# Side-chain requirements of a minibinder against the phosphatase PtpB

A protein surface built largely from loops, with nonpolar side chains lying among acids and amides, poses a mixed chemical problem. A binder has to cover the nonpolar groups without stranding their polar neighbours away from water or a suitable partner. The site examined here was such a surface on the low molecular weight protein-tyrosine-phosphatase PtpB from Staphylococcaceae, and the binder was an 86-residue minibinder. All structures and binding outcomes described below were computed, and none was measured.

Target sequence: MKIIFVCTGNTCRSPLAESYAKTQFRNEGTAFESRGLMVFADGISPLSKRIIEREGLEEPSSPRQLMGEDTEEALLLVMTKAHKRAVKDQFPSSDVRMISEFSEGTVEDVIDPYGGSEADYERAFRQLKQFIDKFRL

Starting binder sequence: GGVTVEAVVEREGDLLYLRFIVRAPDGSVLLKMERVVKFSEKPYFFTDDELEKILRHKGFSDEDIEFIKRAYRVWIERYRRVIAQQ

The two are predicted to dock like this:
């Protein structure tokens, strides 16, 4: 099974989700990756990198554009309702769900910390941990 | 002041090559968005608010932000014209 986390730029939220899930579900046979809807940067946000280092999490991949071949044989987990709509618009045959739906059956956006404070990144990370901790894989 | 934008929509068969690059006056790249999509796929475009948020975080001036946003809208319109020709 492969899970691909998707956010807008693949710099803030989806790398954190990838790193945390890789660490949490190490050796459980699920592959975790991440992608962006529109990649605009070469590396992940310094504040996300700081959290990854602090928490001792496995390294995420570098920012990569979501492509059609990525949607084949993978579950796409997006951060927001708007992301879900955008992925379905671009790849109608994809299996895309919100991370909150997959985790708890709820509809809850993960906040966008881009351009924000360390506190905003901490809040996003707490949301991601809460959802990912409840994954049944 | 002084930034330039390269905005390209190029079709090759059923593929579209989309490129939007912002450069400083010295030619260095300040922002780059590139992708290849199938003609049948609807690519993601930033909203005005998303693009402005990125540009402000990167430190662009108000004048440059308005210029880049205008160029981005032209790029989207060019994309729309290309897909309408089928």
């Amino acid at each position: 099974m492969k899970i691909i986390f998707v956010c807008t730029g693949n710099t803030c939220r989806s790398p954190l989700a990838e790193s945390y899930a890789k660490t949490q579900f190490r050796n459980e046979g699920t592959a975790f990756e991440s992608r962006g809807l529109m990649v605009f940067a070469d590396g992940i946000s310094p504040l996300s990198k700081r959290i990854i280092e602090r928490e001792g999490l496995e390294e995420p991949s570098s920012p990569r554009q979501l492509m059609g071949e990525d949607t084949e044989e993978a579950l796409l987990l997006v951060m927001t309702k708007a992301h879900k709509r955008a992925v379905k618009d671009q790849f109608p045959s994809s299996d895309v769900r919100m991370i909150s739906e997959f985790s708890e059956g709820t509809v809850e956006d993960v906040i966008d910390p881009y351009g924000g404070s360390e506190a905003d990144y901490e809040r996003a990370f707490r949301q991601l941990k809460q959802f990912i901790d409840k994954f049944r894989l | 002041g002084g930034v330039t934008v390269e905005a390209v929509v190029e079709r090759e068969g059923d593929l579209l090559y989309l490129r939007f690059i912002v450069r400083a006056p010295d030619g260095s790249v300040l922002l780059k968005m590139e992708r290849v999509v199938k003609f049948s796929e609807k690519p993601y475009f930033f909203t005005d608010d998303e693009l402005e948020k990125i540009l402000r975080h990167k430190g662009f001036s108000d004048e440059d932000i308005e210029f880049i946003k205008r160029a981005y809208r032209v790029w989207i319109e060019r994309y729309r014209r290309v897909i309408a020709q089928q």

In the starting model, L31, M33 and R35 on the binder's third strand covered target M38 and F40. In the following binder loop, E41 lay against target F91, K42 against target D89, Y44 against target L37, M38 and A86, and F46 against target T8, M38 and F40. The binder's first helix placed K53, I54 and H57 around target Y114, with K53 also forming a salt bridge to target D112.

Each design was made from, and compared with, the best binder available at that point, called the template. Mutations always refer to the binder.

## 1. M33F+K42E

The M33F+K42E design came out far behind the starting template in the prediction. On the third strand, phenylalanine met target M38 and F40 just as methionine had. In the loop, glutamate replaced a lysine resting against target D89, bringing like charges together. Repulsion was a plausible cause, although a poor fit of the rigid ring could not be excluded.

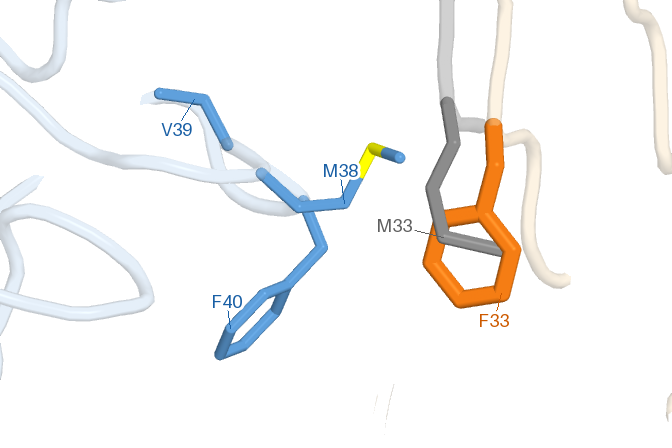
M33F is shown with target M38, V39 and F40, with the old side chain in gray, the new one in orange and target residues in blue. The close-ups each come from a single predicted structure, whose polar contacts are dashed; the description keeps to bonds found in a majority of the models.

## 2. K42N+P43V

Predicted binding was reduced by the loop mutations K42N+P43V. Asparagine formed a hydrogen bond to the backbone of target D89, and its own backbone bonded to target Q90, while valine, like proline, only grazed Q90. The new bonds may have failed to repay the loss of a positive charge near an acid, or of proline's restraint on the loop.

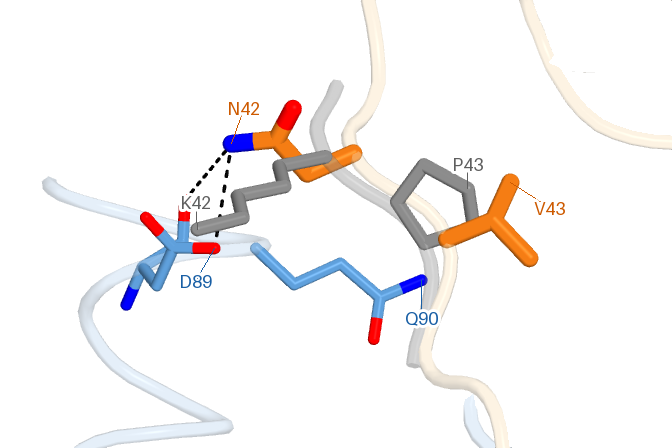
K42N+P43V is shown beside target D89 and Q90.

## 3. K32R+Y44E

K32R+Y44E was predicted to be severely damaging, and the binder could no longer be placed reliably on the target. In the template, strand residue K32 had only brushed target V39 and F40, whereas loop residue Y44 had covered target L37, M38 and A86. Offering a carboxylate to that nonpolar patch seemed the likelier fault, since burying a charge costs it its hydration.

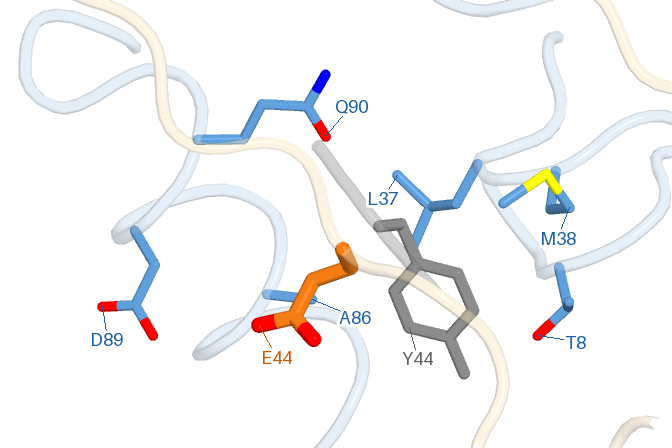
Y44E is shown among target T8, L37, M38, A86, D89 and Q90.

## 4. K42I+H57L

The K42I+H57L design underperformed the template in silico. Isoleucine in the loop still lay against target D89, and leucine in the first helix retained histidine's contacts with target Y114 and G115. Elsewhere, however, binder K53 lost its salt bridge to target D112. These nonpolar replacements may therefore have preserved packing at the expense of electrostatic attraction.

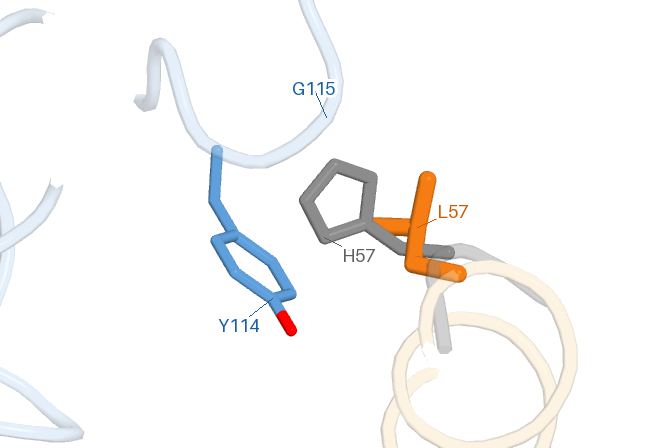
H57L is shown next to target Y114 and G115.

## 5. M33F+I54A

With M33F+I54A, predicted binding was greatly reduced, and no dependable model of the complex emerged. Strand residue M33 and helix residue I54 had both rested on target F40, while also reaching target M38 and Y114, respectively. Enlarging one side chain and truncating the other probably spoiled the fit around F40, though their effects could not be separated.

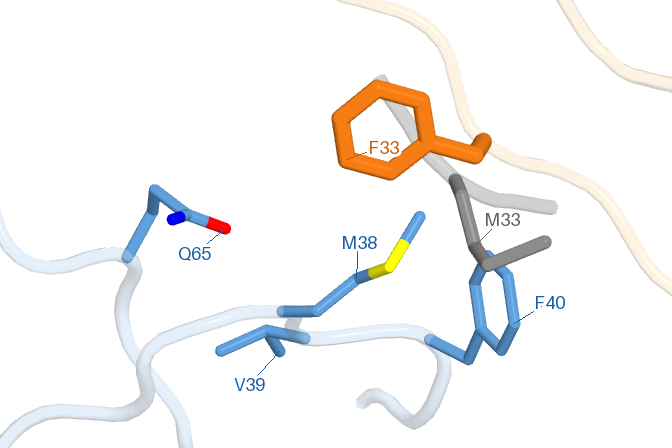
M33F is shown with target M38, V39, F40 and Q65.

## 6. Y44L+I54M

Y44L+I54M fell far behind the template in the prediction. The binding geometry became uncertain, so the fate of the loop's contacts with target L37, M38 and A86, and of the helix's with target F40 and Y114, was unknown. Both replacements were hydrophobic, suggesting that shape also mattered, whether that of the flat tyrosine ring or of the branched isoleucine.

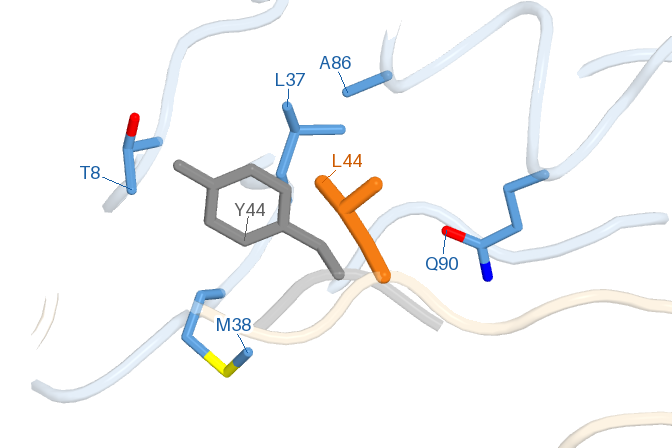
Y44L is shown among target T8, L37, M38, A86 and Q90.

## 7. K42Q+K58E

The mutations K42Q+K58E were predicted to be damaging. Glutamine kept the loop against target D89. In the first helix, where K58 had only skimmed target F40 and Y114, glutamate formed a hydrogen bond to Y114. Binder E41 also gained contact with target Q90, but binder K53 lost its salt bridge to target D112. A more negative binder may have been a poorer match for these target acids.

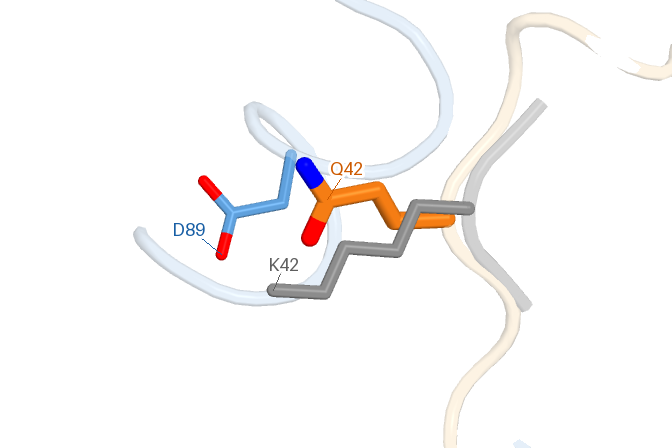
K42Q is shown beside target D89.

## 8. V36M+F46L

Predicted binding was improved by V36M+F46L. On the third strand, methionine remained as marginal to target M67 as valine had been. In the loop, leucine kept contact with target M38 but gave up phenylalanine's contacts with target T8 and F40. The contacts alone did not explain the gain, although a smaller side chain might have let the loop settle more easily. Both mutations were carried forward as the new template.

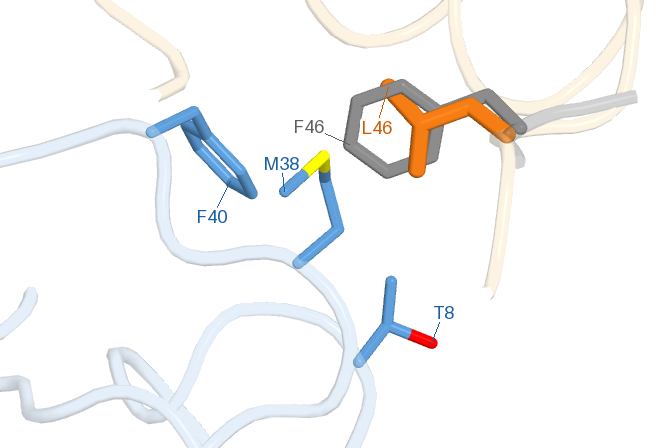
F46L is shown with target T8, M38 and F40.

## 9. Y44N+L46P

Y44N+L46P underperformed the new template by a wide margin in silico, leaving no trustworthy bound arrangement. Binder Y44 had covered target L37 and A86, and binder L46 had rested on target M38. Asparagine offers little nonpolar surface and proline restricts the backbone, so the loop may have lost both its packing and its shape.

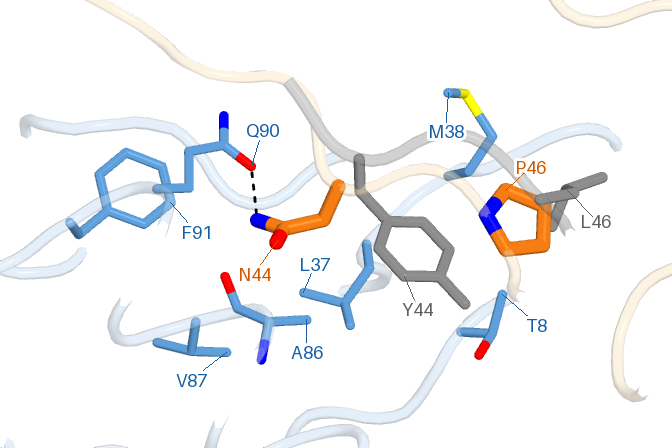
Y44N+L46P is shown among target residues including T8, L37, M38 and A86.

## 10. M33A+E34D

The strand mutations M33A+E34D sharply reduced predicted binding. Alanine still touched target F40 but no longer reached target M38, and aspartate lost glutamate's faint contact with target Q65. Binder L46 gained contact with target F40, evidently without compensating. Removal of the long methionine that had spanned M38 and F40 was the more plausible cause.

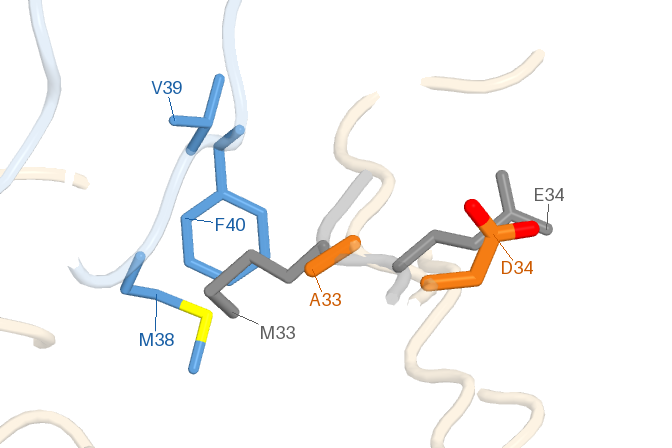
M33A+E34D is shown with target M38, V39 and F40.

## 11. K53R+I54L

K53R+I54L, both in the first helix, came out behind in the prediction. Arginine retained the salt bridge to target D112 and exchanged lysine's packing against target Y114 for hydrogen bonds to the backbone of both residues. Leucine met target F40 and Y114 as isoleucine had. The contacts gave no clear reason for the decline, though leucine's different branching may have fitted those rings less well.

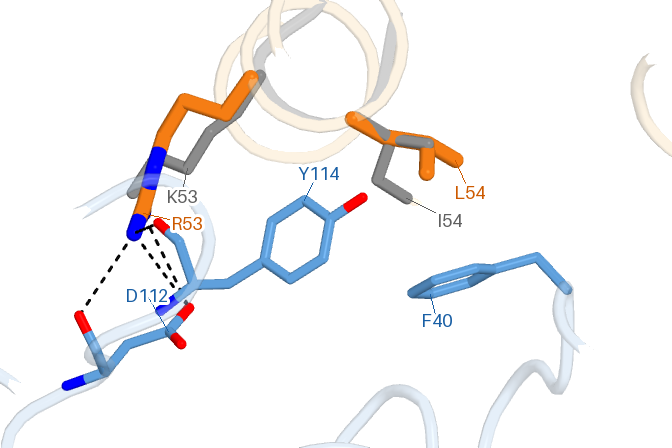
K53R+I54L is shown with target F40, D112 and Y114.

## 12. K42S+P43L

The K42S+P43L mutations were predicted to be strongly damaging. In this template, K42 only grazed target D89 and Q90. Serine formed hydrogen bonds with Q90, and leucine stayed as peripheral to it as proline, but binder E41 lost its contact with target F91. As in design 2, new hydrogen bonds did not offset replacing the lysine and proline together, perhaps because the loop's conformation was disturbed.

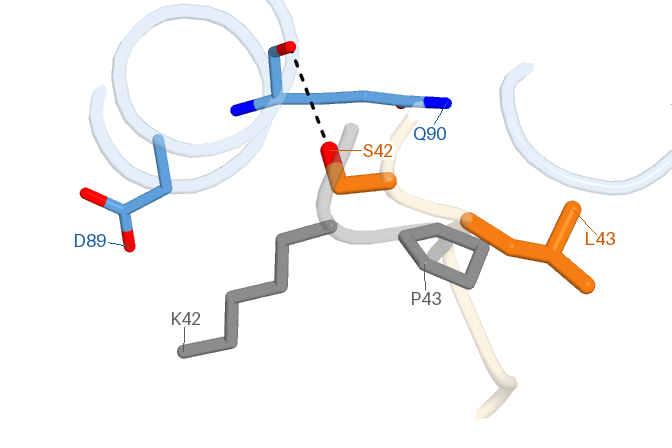
K42S+P43L is shown beside target D89 and Q90.

## 13. R35Y+P43A

Predicted binding was essentially unchanged by R35Y+P43A, and the template was retained. On the strand, tyrosine preserved contact with target M38 and Q65 but lacked arginine's hydrogen bond to the backbone of target L37. In the loop, alanine skimmed target Q90 as proline had. Neither that bond nor the proline appeared indispensable, so designs 2 and 12 more likely suffered from losing K42 or from bulk at position 43.

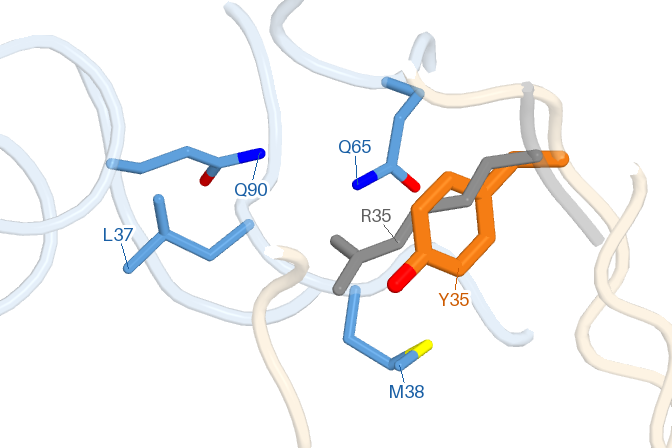
R35Y is shown with target L37, M38, Q65 and Q90.

## 14. L46F+K58T

The L46F+K58T design underperformed in silico. Restoring phenylalanine to the loop recovered contacts with target T8 and F40 alongside M38, and binder Y44 also reached T8. Threonine in the helix, like lysine, scarcely met target Y114. More extensive contact was thus no guarantee of improvement. The result agreed with a preference for leucine at position 46, although K58T could also have contributed.

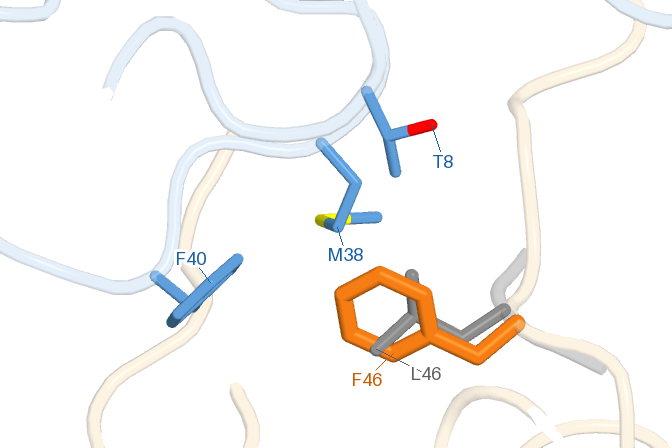
L46F is shown with target T8, M38 and F40.

## 15. K32G+L46F

K32G+L46F came out far behind in the prediction, and the complex could not be modelled with confidence. In the template, L46 had lain against target M38, while K32 had made only glancing contact with target V39 and F40. The decline exceeded that of design 14, which shared L46F, suggesting that flexible glycine had destabilized the third strand.

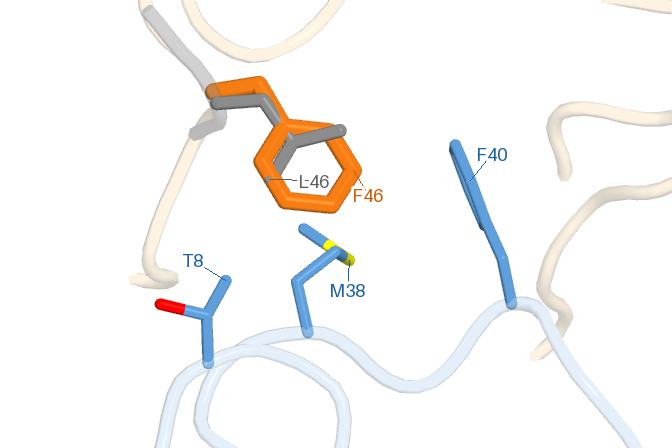
L46F is shown against target T8, M38 and F40.

## 16. K32R+E34S

The strand mutations K32R+E34S were predicted to be tolerated, with no clear advantage, and were not carried forward. Arginine remained at the fringe of target V39 and F40, serine lost the faint contact with target Q65, and binder E41 gained contact with target Q90. This tolerance strengthened the inference that Y44E and M33A had been the main liabilities in designs 3 and 10.

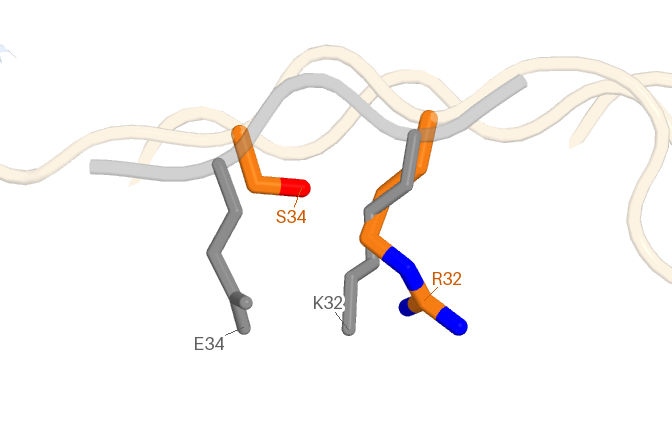
K32R+E34S is shown with no target residue close enough to be drawn.

## 17. K32Y+E41D

With K32Y+E41D, predicted binding was greatly reduced. Tyrosine on the strand engaged target V39 and F40 as little as lysine had, while aspartate in the loop lost glutamate's contact with target F91. Aspartate has the same charge but is one methylene shorter, so reach may have mattered at position 41. Design 12 had lost the same contact, although an effect of K32Y remained possible.

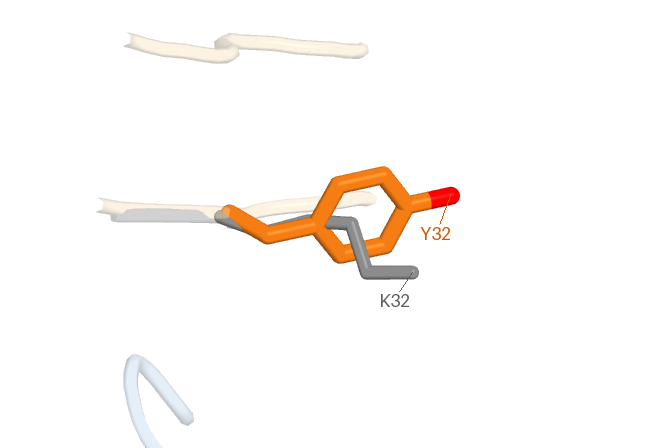
K32Y is shown without target residues, none being near enough to draw.

## 18. R35M+K53R

R35M+K53R outperformed the template in silico. Methionine on the strand kept contact with target M38 and Q65 while giving up the hydrogen bond to the backbone of target L37. Arginine in the first helix held the salt bridge to target D112 but no longer lay against target Y114. In addition, W75 in the binder's second helix came to rest on target M38. A more hydrophobic enclosure of M38 was a reasonable explanation, but neither mutation was tested alone. Both were kept.

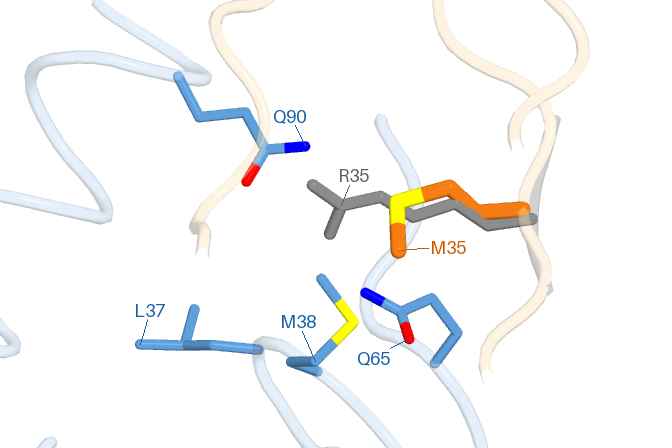
R35M is shown with target L37, M38, Q65 and Q90.

## The final design and the preferences of the site

Design 18 was the best overall. It carried R35M+V36M+F46L+K53R, came out far ahead of the starting binder in the prediction, and had a confidently modelled interface.

Final binder sequence: GGVTVEAVVEREGDLLYLRFIVRAPDGSVLLKMEMMVKFSEKPYFLTDDELERILRHKGFSDEDIEFIKRAYRVWIERYRRVIAQQ

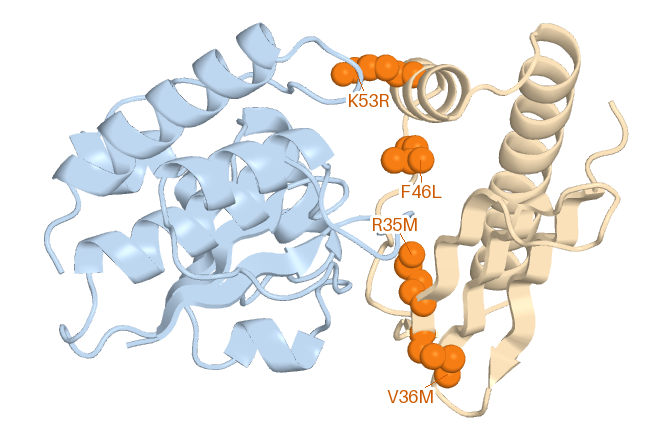
The whole final complex is shown with the target in pale blue, the binder in pale orange and the side chains that differ from the start as orange spheres.

Because mutations were made in pairs, preferences at single positions remained inferences. The predictions favored a hydrophobic cover over target M38 and F40, supplied by binder L31, M33, M35, L46, I54 and W75. Within it, they pointed to flexible methionine at 33, leucine over phenylalanine at 46 and isoleucine at 54, while position 35 accepted methionine or tyrosine in place of a charge. Around this core, they favored tyrosine at 44 against target L37 and A86, glutamate at 41 to reach target F91, and a positive side chain at 53 paired with target D112. Binder H57 completed the interface at target Y114 and G115.

The predictions disfavored designs that replaced Y44, reshaped M33 or I54, shortened E41, or put glycine into the third strand. Every design that replaced binder K42 also fell behind, including the one that set an acid beside target D89. Added hydrogen bonds at the rim did not rescue such designs, and predicted binding was best served by well-fitted nonpolar side chains with complementary charges around them.